# Reshaping a minibinder against a fungal transcription factor

The surface covered by this binder consisted of a helical stretch rich in alanine and glutamine, flanked by strands and loops bearing lysines. It belonged to a fungal specific transcription factor from leotiomyceta, possibly a single domain of that protein.

Target sequence: MASYISPVLPTGTSVDPRAVAFFDTFYRTSDTPTAHGQYAKLFLPDATLIMASKKAAGFDQILALRQGMWAAVAARSHTVSKIFPFGSDSNEFMLYGTVKYTSKTGQDSSKEWAAHAELVEDASGELKLPFYQVYLDTAAPAS

Starting binder, 68 residues: QQSRENLANYSRADLEEFADEFFAGQRAGGIKPSKVSEEQIELAVDASEDATPENAREFRRILRRRRQ

Folding the sequences together gives this model.
């Protein structure tokens, strides 16, 4: 399957290809309208998700928050501009980009975002998020 | 930020459909309606972007009713 994201990565310091692949899956899943359970399973069972001012802890709350984000939205499309690893040998990242979305009434919008992510291997060796926080300027004008 | 007049104003029927979809997704995730907590409802309602305060109140009321 072709890559979903095309972030600029640092020169002189490599980003683990597994982390890039994880974020590719994460934003592809994020933008898939029906993939609520799949989205929630990208987090560890006791993970923290912070979406601007909203905090969800654990699978049940992450699933509920995810579904709420899609209740009135028909489409979302993330663009990841850059990925910044935090120091050598760290599985901690900052990311930024834009997201375009269309409401169920057909209205288009676009927002800029930044995110703080931590990645760990779960018991089966798969990368998961123990933590993901999105920063948005909620006062910014639409479009 | 968008003015309140630019926010989508959903009908009662639209909100009932959103609630249907919400509980279908919860069930697919292994969560029976009776197990949906108040905090889960508040998260879902607060995450509904562009909703008017009236739509948010009505959506919350519908979700609470359907937990029973």
């Amino acid at each position: 399957m072709a890559s979903y994201i095309s972030p600029v990565l640092p020169t002189g310091t490599s980003v683990d290809p597994r982390a890039v692949a994880f974020f590719d899956t994460f934003y592809r899943t994020s933008d898939t309208p029906t993939a609520h359970g799949q989205y929630a399973k990208l987090f560890l069972p006791d993970a923290t998700l912070i979406m601007a001012s909203k905090k969800a802890a654990g699978f049940d709350q992450i699933l509920a928050l995810r579904q709420g984000m899609w209740a009135a939205v028909a489409a979302r499309s993330h663009t990841v501009s850059k990925i910044f690893p935090f120091g050598s040998d760290s599985n901690e990242f900052m990311l930024y980009g834009t997201v375009k979305y269309t409401s169920k009434t057909g209205q288009d919008s676009s927002k800029e975002w930044a995110a703080h992510a931590e990645l760990v291997e779960d018991a089966s060796g798969e990368l998961k998020l123990p933590f993901y926080q999105v920063y948005l300027d909620t006062a910014a004008p639409a479009s | 930020q968008q003015s309140r007049e630019n926010l989508a104003n959903y009908s009662r029927a639209d909100l009932e459909e959103f609630a249907d979809e919400f509980f279908a997704g919860q069930r697919a995730g292994g969560i029976k309606p009776s197990k949906v907590s108040e905090e889960q409802i508040e998260l879902a309602v607060d995450a509904s972007e562009d909703a008017t305060p009236e739509n948010a109140r009505e959506f919350r009321r519908i979700l609470r009713r359907r937990r029973q």

All structures and binding effects were computed rather than measured, and may be mistaken. Each variant was compared with its parent, the best design up to that point. Replaced residues always belong to the binder.

## Phe18His

Phe18, in the binder's first helix, packed against the target's Ala71, Ala72 and Lys104. With histidine there, the modelled complex weakened. His18 hydrogen-bonded to the Ala71 backbone but lost the other two partners, and the binder shifted. A polar bond apparently could not replace the broader nonpolar contact.

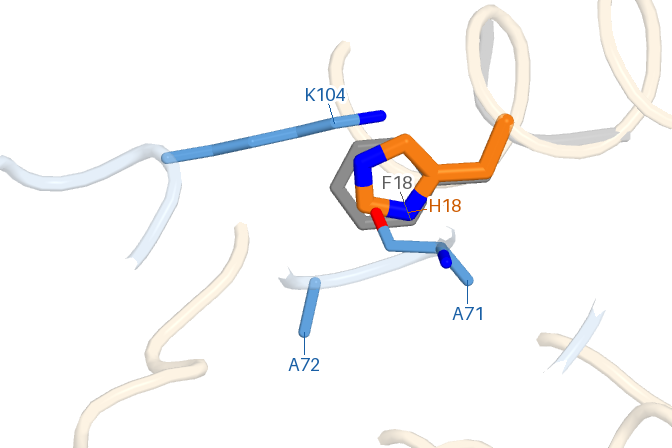
Phe18His beside target Ala71, Ala72 and Lys104, with the old side chain gray, the new one orange and target residues blue. Dashes in these pictures mark polar contacts in a single prediction; the text follows the consensus of the predictions, so the two can differ.

## Gly25Leu

Gly25, in the same helix, grazed the target's Leu63 and Gln67. Carrying leucine, the design was predicted to bind far more weakly than its parent. No reliable binding arrangement emerged, perhaps because this close approach left no room for a bulky side chain.

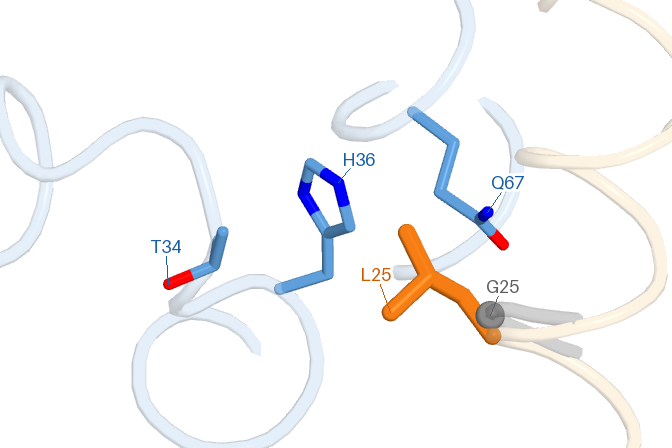
Gly25Leu laid onto the parent's pose, near target Thr34, His36 and Gln67.

## Leu43Asn

Leu43, in the second helix, rested on the target's Ala56, Gln61 and Leu65. Asparagine's expected effect on affinity was severely detrimental. The binder could not be placed with confidence; an amide probably suited this largely nonpolar patch poorly.

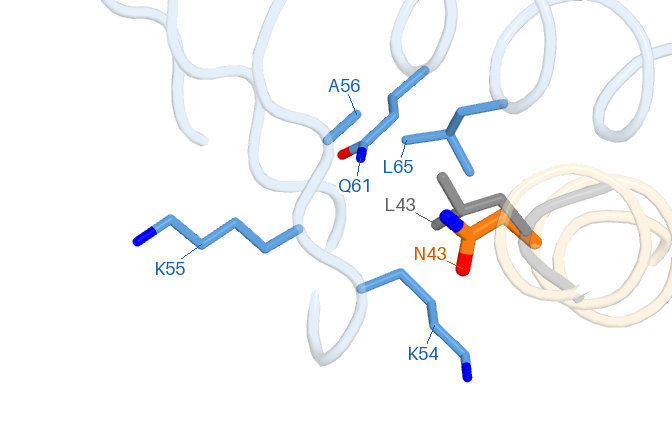
Leu43Asn with target Ala56, Gln61 and Leu65.

## Leu43Met

Methionine was next to replace the leucine on that patch. Computed binding moved sharply downward, again without a trustworthy pose. Since methionine is also hydrophobic, leucine's branched shape seemed to matter too.

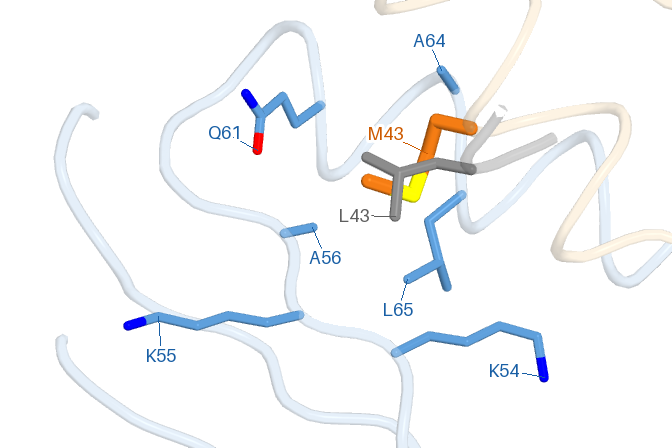
Leu43Met with target Ala56, Gln61, Ala64 and Leu65.

## Ile31Phe

Ile31, in a binder loop, lay against the target's Asp60. Predicted affinity for the phenylalanine variant fell steeply. The ring added the target's Phe59 and Leu63 as partners, while binder Gln40 left target Gln61. The extra packing did not explain the loss, though the bulk may have strained the loop.

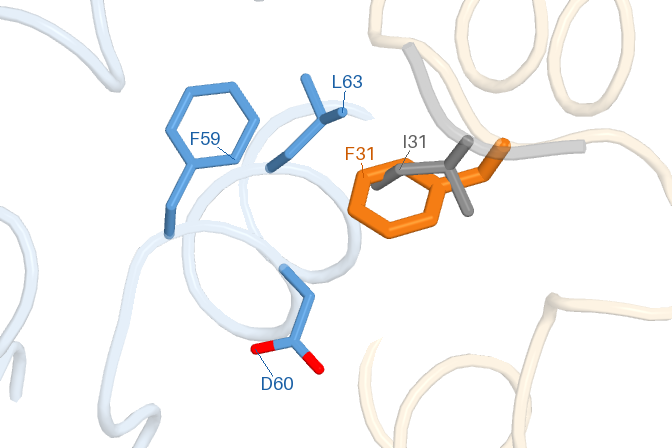
Ile31Phe with target Phe59, Asp60 and Leu63.

## Phe59Arg

The binder's own Phe59, in its third helix, packed on target Ala71. Owing to arginine, the modelled complex weakened greatly and had no dependable geometry. A charge may have disrupted both that contact and the packing between the binder's helices.

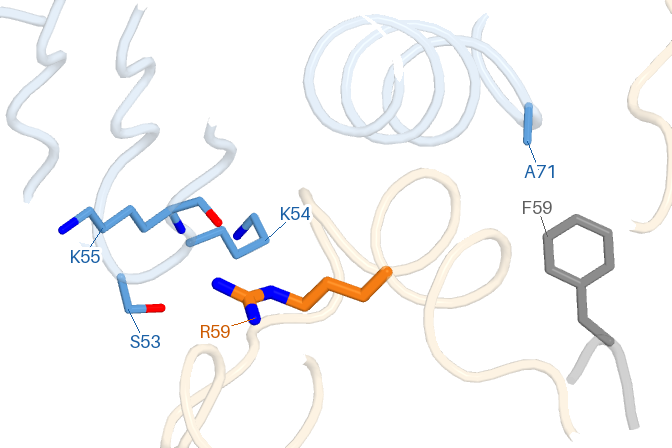
Phe59Arg laid onto the parent's pose, near target Lys54, Lys55 and Ala71.

## Phe22Trp

Phe22, in the first helix, covered the target's Ala64 and Gln67, its backbone hydrogen-bonding to the latter. With tryptophan, the design was probably a weaker binder. Trp22 kept those contacts and added a hydrogen bond to the Ala64 backbone, but binder Gln40 lost target Gln61. The larger ring may have crowded its neighbours.

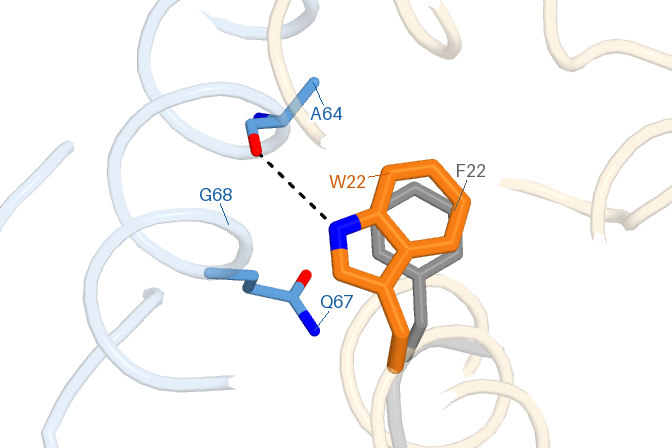
Phe22Trp with target Ala64, Gln67 and Gly68.

## Lys32Pro

Lys32 sat in a loop, with no lasting contact to the target. Proline's computed effect on affinity was beneficial, and this variant became the parent. Pro32 made no steady contact either, so it may have acted indirectly, stiffening the loop beside Ile31.

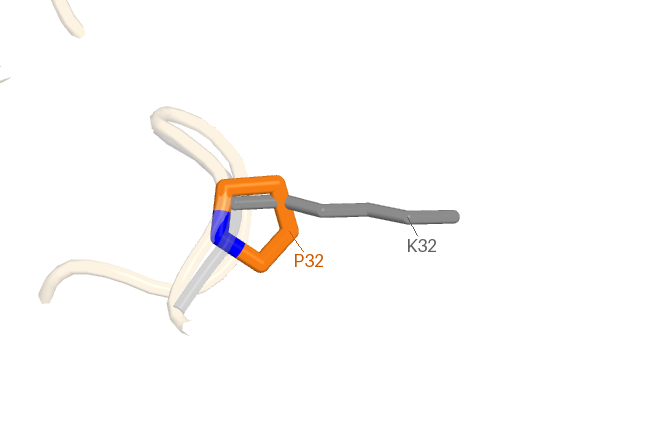
Lys32Pro, with no target residue near enough to draw.

## Phe22Asn + Ser48Met

Phe22 lay on the target's Ala64 and Gln67, while Ser48, in the second helix, hydrogen-bonded to the backbone of target Gly68. Predicted binding turned steeply downward. Both new side chains merely brushed the target, and binder Gln26 lost its bonds to Gln67. Fresh contacts elsewhere apparently did not compensate, and neither replacement could be blamed alone.

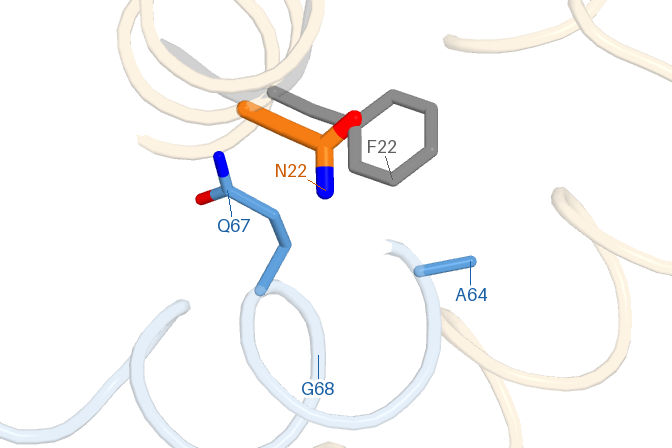
Phe22Asn, from the paired variant, with target Ala64, Gln67 and Gly68.

## Phe18Ser + Leu43Arg

Phe18 packed around target Ala71 and Ala72, and Leu43 on the patch around target Leu65. Predicted affinity for this pair dropped greatly, and no credible pose was found. Two nonpolar contacts had been exchanged for polar or charged groups, and either exchange might have sufficed.

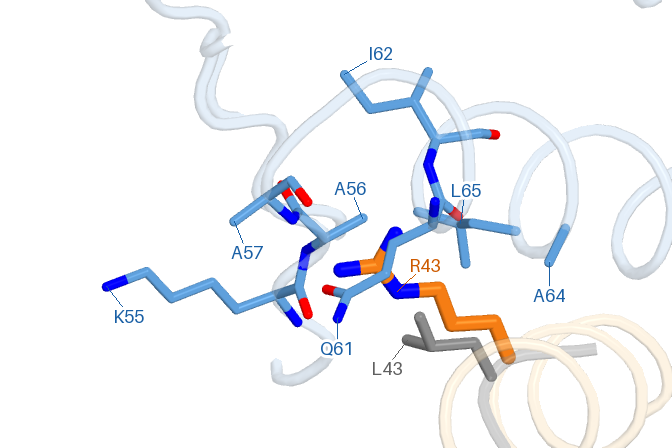
Leu43Arg, from the paired variant, laid onto the parent's pose near target Ala56, Gln61 and Leu65.

## Glu21Arg + Asp46Thr

Glu21, in the first helix, formed a salt bridge with target Lys104; Asp46, in the second, leaned on target Lys54. Together the replacements left the modelled complex much weaker. Arg21 brought a positive charge close to Lys104. Thr46 still touched Lys54, though binder Ala47 no longer did. Repulsion was a plausible cause, but both replacements also removed an acid beside a lysine.

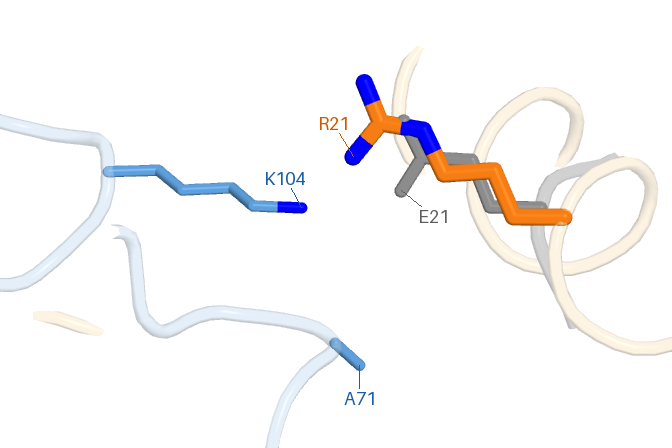
Glu21Arg, from the paired variant, with target Ala71 and Lys104.

## Ile31His + Asp46Leu

Ile31 touched target Asp60, and Asp46 touched target Lys54. Carrying histidine and leucine, the design was expected to bind far more weakly. Its placement was too uncertain to read contacts from, so a ring in the loop and the lost acid both remained suspects.

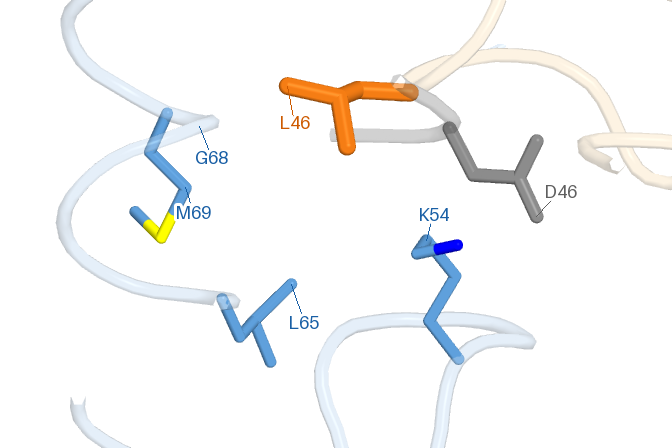
Asp46Leu, from the paired variant, with target Lys54, Leu65, Gly68 and Met69.

## Glu39Arg + Gln40Ser

In the parent's second helix, Glu39 only grazed target Gln61, while Gln40 packed on target Asp60, Gln61 and Ala64. The predicted effect on affinity was favorable, and both replacements were carried forward.

Arg39 packed on Gln61 and hydrogen-bonded to the backbone of target Lys55, while Ser40 made only glancing contact. The binder shifted, giving up Phe18's contact with target Lys104 and Gln26's backbone bond to target Gln67. Arginine's reach, serine's smaller size or the loss of an acid near Asp60 could each have helped.

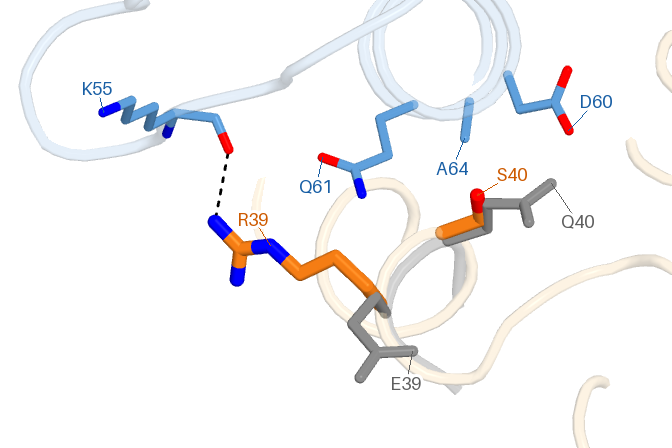
Glu39Arg + Gln40Ser with target Lys55, Asp60, Gln61 and Ala64.

## Val36Ile

Val36, a loop residue, had no persistent target partner. With isoleucine, computed binding stayed about level, and the parent was retained. The pose moved, but Ile36 found no steady partner either, as might be expected of a conservative change away from the interface.

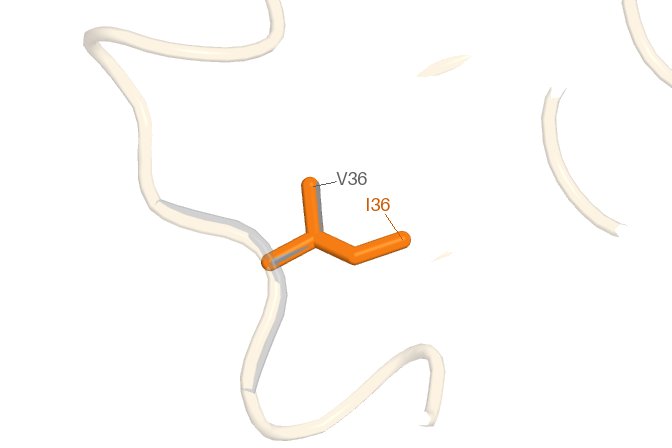
Val36Ile, with no target residue close enough to show.

## Ile31Val + Leu43Tyr

Ile31 lay on target Asp60, and Leu43 on target Ala56, Gln61 and Leu65. Predicted affinity went down sharply, with no convincing pose. Tyrosine's bulk was the likelier cause, given the earlier sensitivity of position 43, but valine was never tested alone.

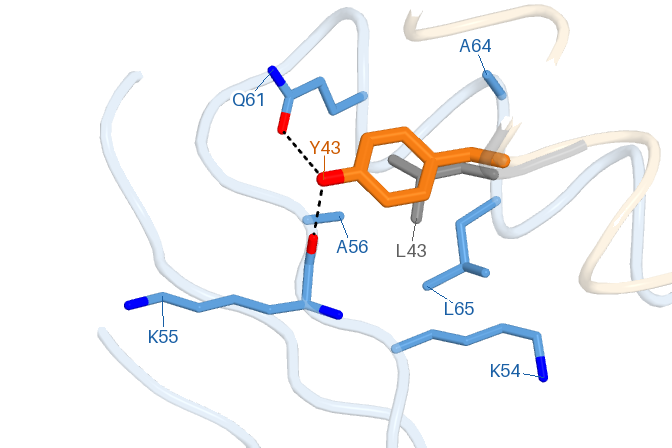
Leu43Tyr, from the paired variant, with target Ala56, Gln61 and Leu65.

## Phe18Met + Gln26Asn

Phe18 now packed on target Ala71 and Ala72, and Gln26, in the same helix, hydrogen-bonded to target Gln67. These replacements greatly weakened the computed complex. Met18 kept only Ala71, and the shorter Asn26 lost the hydrogen bond. The binder shifted, pulling Leu43 off target Leu65. Both the ring's breadth and glutamine's length may have mattered.

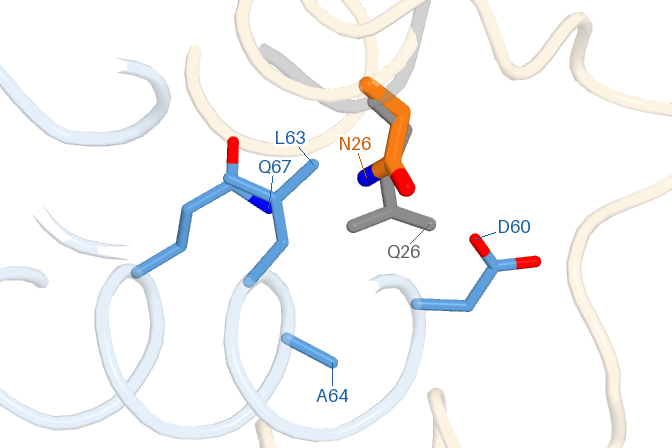
Gln26Asn, from the paired variant, with target Leu63, Ala64 and Gln67.

## Asp50Phe

Asp50, in the loop after the second helix, made no steady target contact. Carrying phenylalanine, the design was predicted to bind more strongly, and it became the parent. Phe50 itself only skimmed target Ala72. Elsewhere, binder Ala8 met target Thr105, binder Ala47 met target Leu65, and Gln26 regained its backbone bond to target Gln67. The ring may have helped seat the binder as a whole.

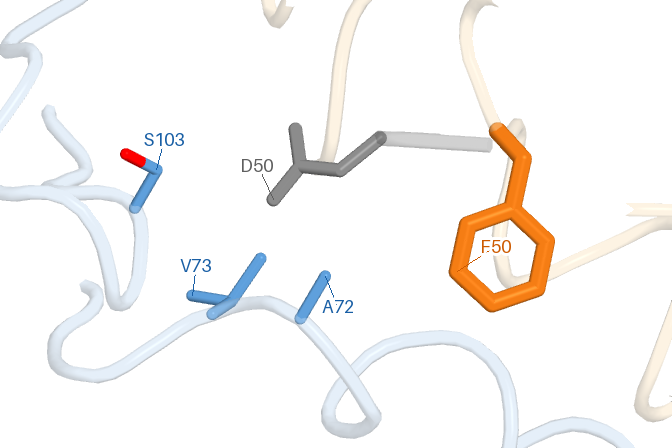
Asp50Phe with target Ala72, Val73 and Ser103.

## Tyr10Lys + Ser40Asp

Tyr10, in the binder's opening loop, packed on target Ala72 and Thr105; Ser40 lightly touched target Asp60, Gln61 and Ala64. The expected effect on affinity was detrimental. Lys10 held no steady contact, and Asp40 packed on Ala64 but brought its charge near Asp60. The binder shifted, breaking Glu21's salt bridge to target Lys104. Lost packing, repulsion or both could have been responsible.

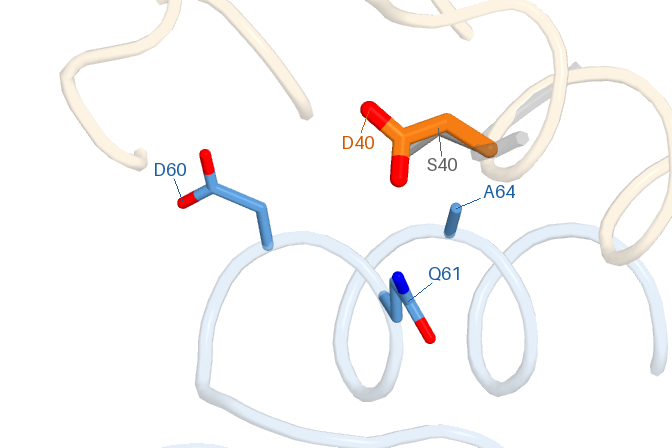
Ser40Asp, from the paired variant, with target Asp60, Gln61 and Ala64.

## Asn6Leu

Asn6, also in the opening loop, brushed target Ala72 and Gln107. With leucine, predicted binding moved in neither direction appreciably, so the parent stayed. Leu6 made no lasting contact and binder Ala8 left target Thr105, suggesting that these peripheral contacts contributed little.

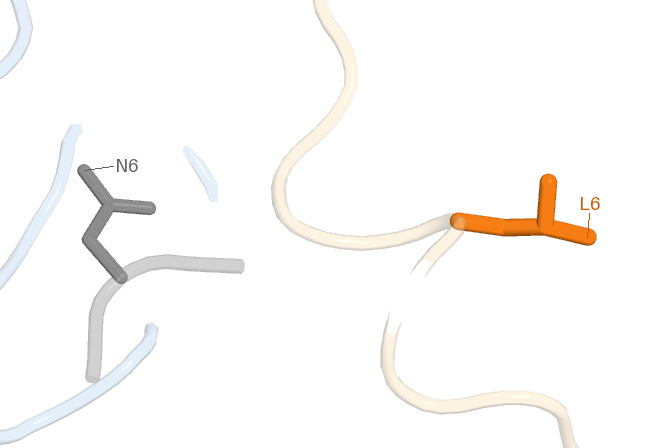
Asn6Leu with the parent laid onto the variant's pose and no target residue near enough to draw.

## The resulting design

The best design carried Lys32Pro + Glu39Arg + Gln40Ser + Asp50Phe. It was predicted to bind far better than the start, with a confidently modelled interface.

Final sequence: QQSRENLANYSRADLEEFADEFFAGQRAGGIPPSKVSERSIELAVDASEFATPENAREFRRILRRRRQ

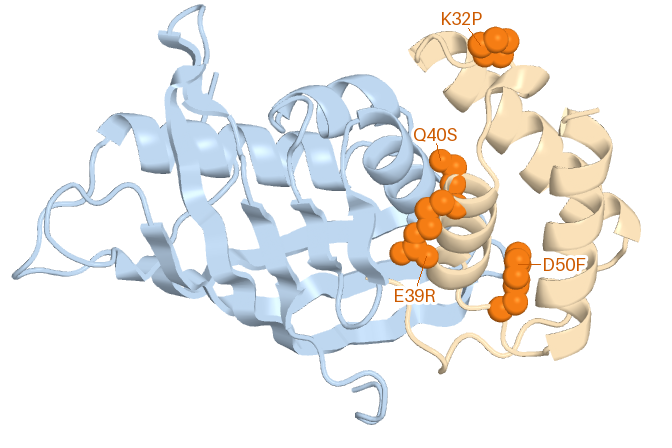
The final complex, target pale blue and binder pale orange, with side chains that differ from the start as orange spheres.

## What this target wants

The predictions favored a closely fitted nonpolar core: binder Leu43 on target Ala56, Gln61 and Leu65, Phe22 on target Ala64 and Gln67, and Phe18 and Tyr10 around target Ala72. They also favored keeping the binder's Gly25, Ile31 and Phe59.

Around that core, the preferred design used Gln26 to hydrogen-bond to target Gln67, and Ser48 to reach the target's Gly68 backbone. It placed acids beside target lysines, notably Glu21 at Lys104 and Asp46 and Glu49 at Lys54, although none was tested alone. Predicted gains came at the margins, from Arg39 paired with a small Ser40, and from proline at 32 and phenylalanine at 50 in the loops.

The predictions argued against extra bulk at binder positions 22, 25 and 31, polar groups at 18 and 59, and every substitute tried for Leu43. More tentatively, they disfavored like charges beside target Lys104 or Asp60. An added contact was not enough in itself, as several variants gained one and still lost predicted affinity.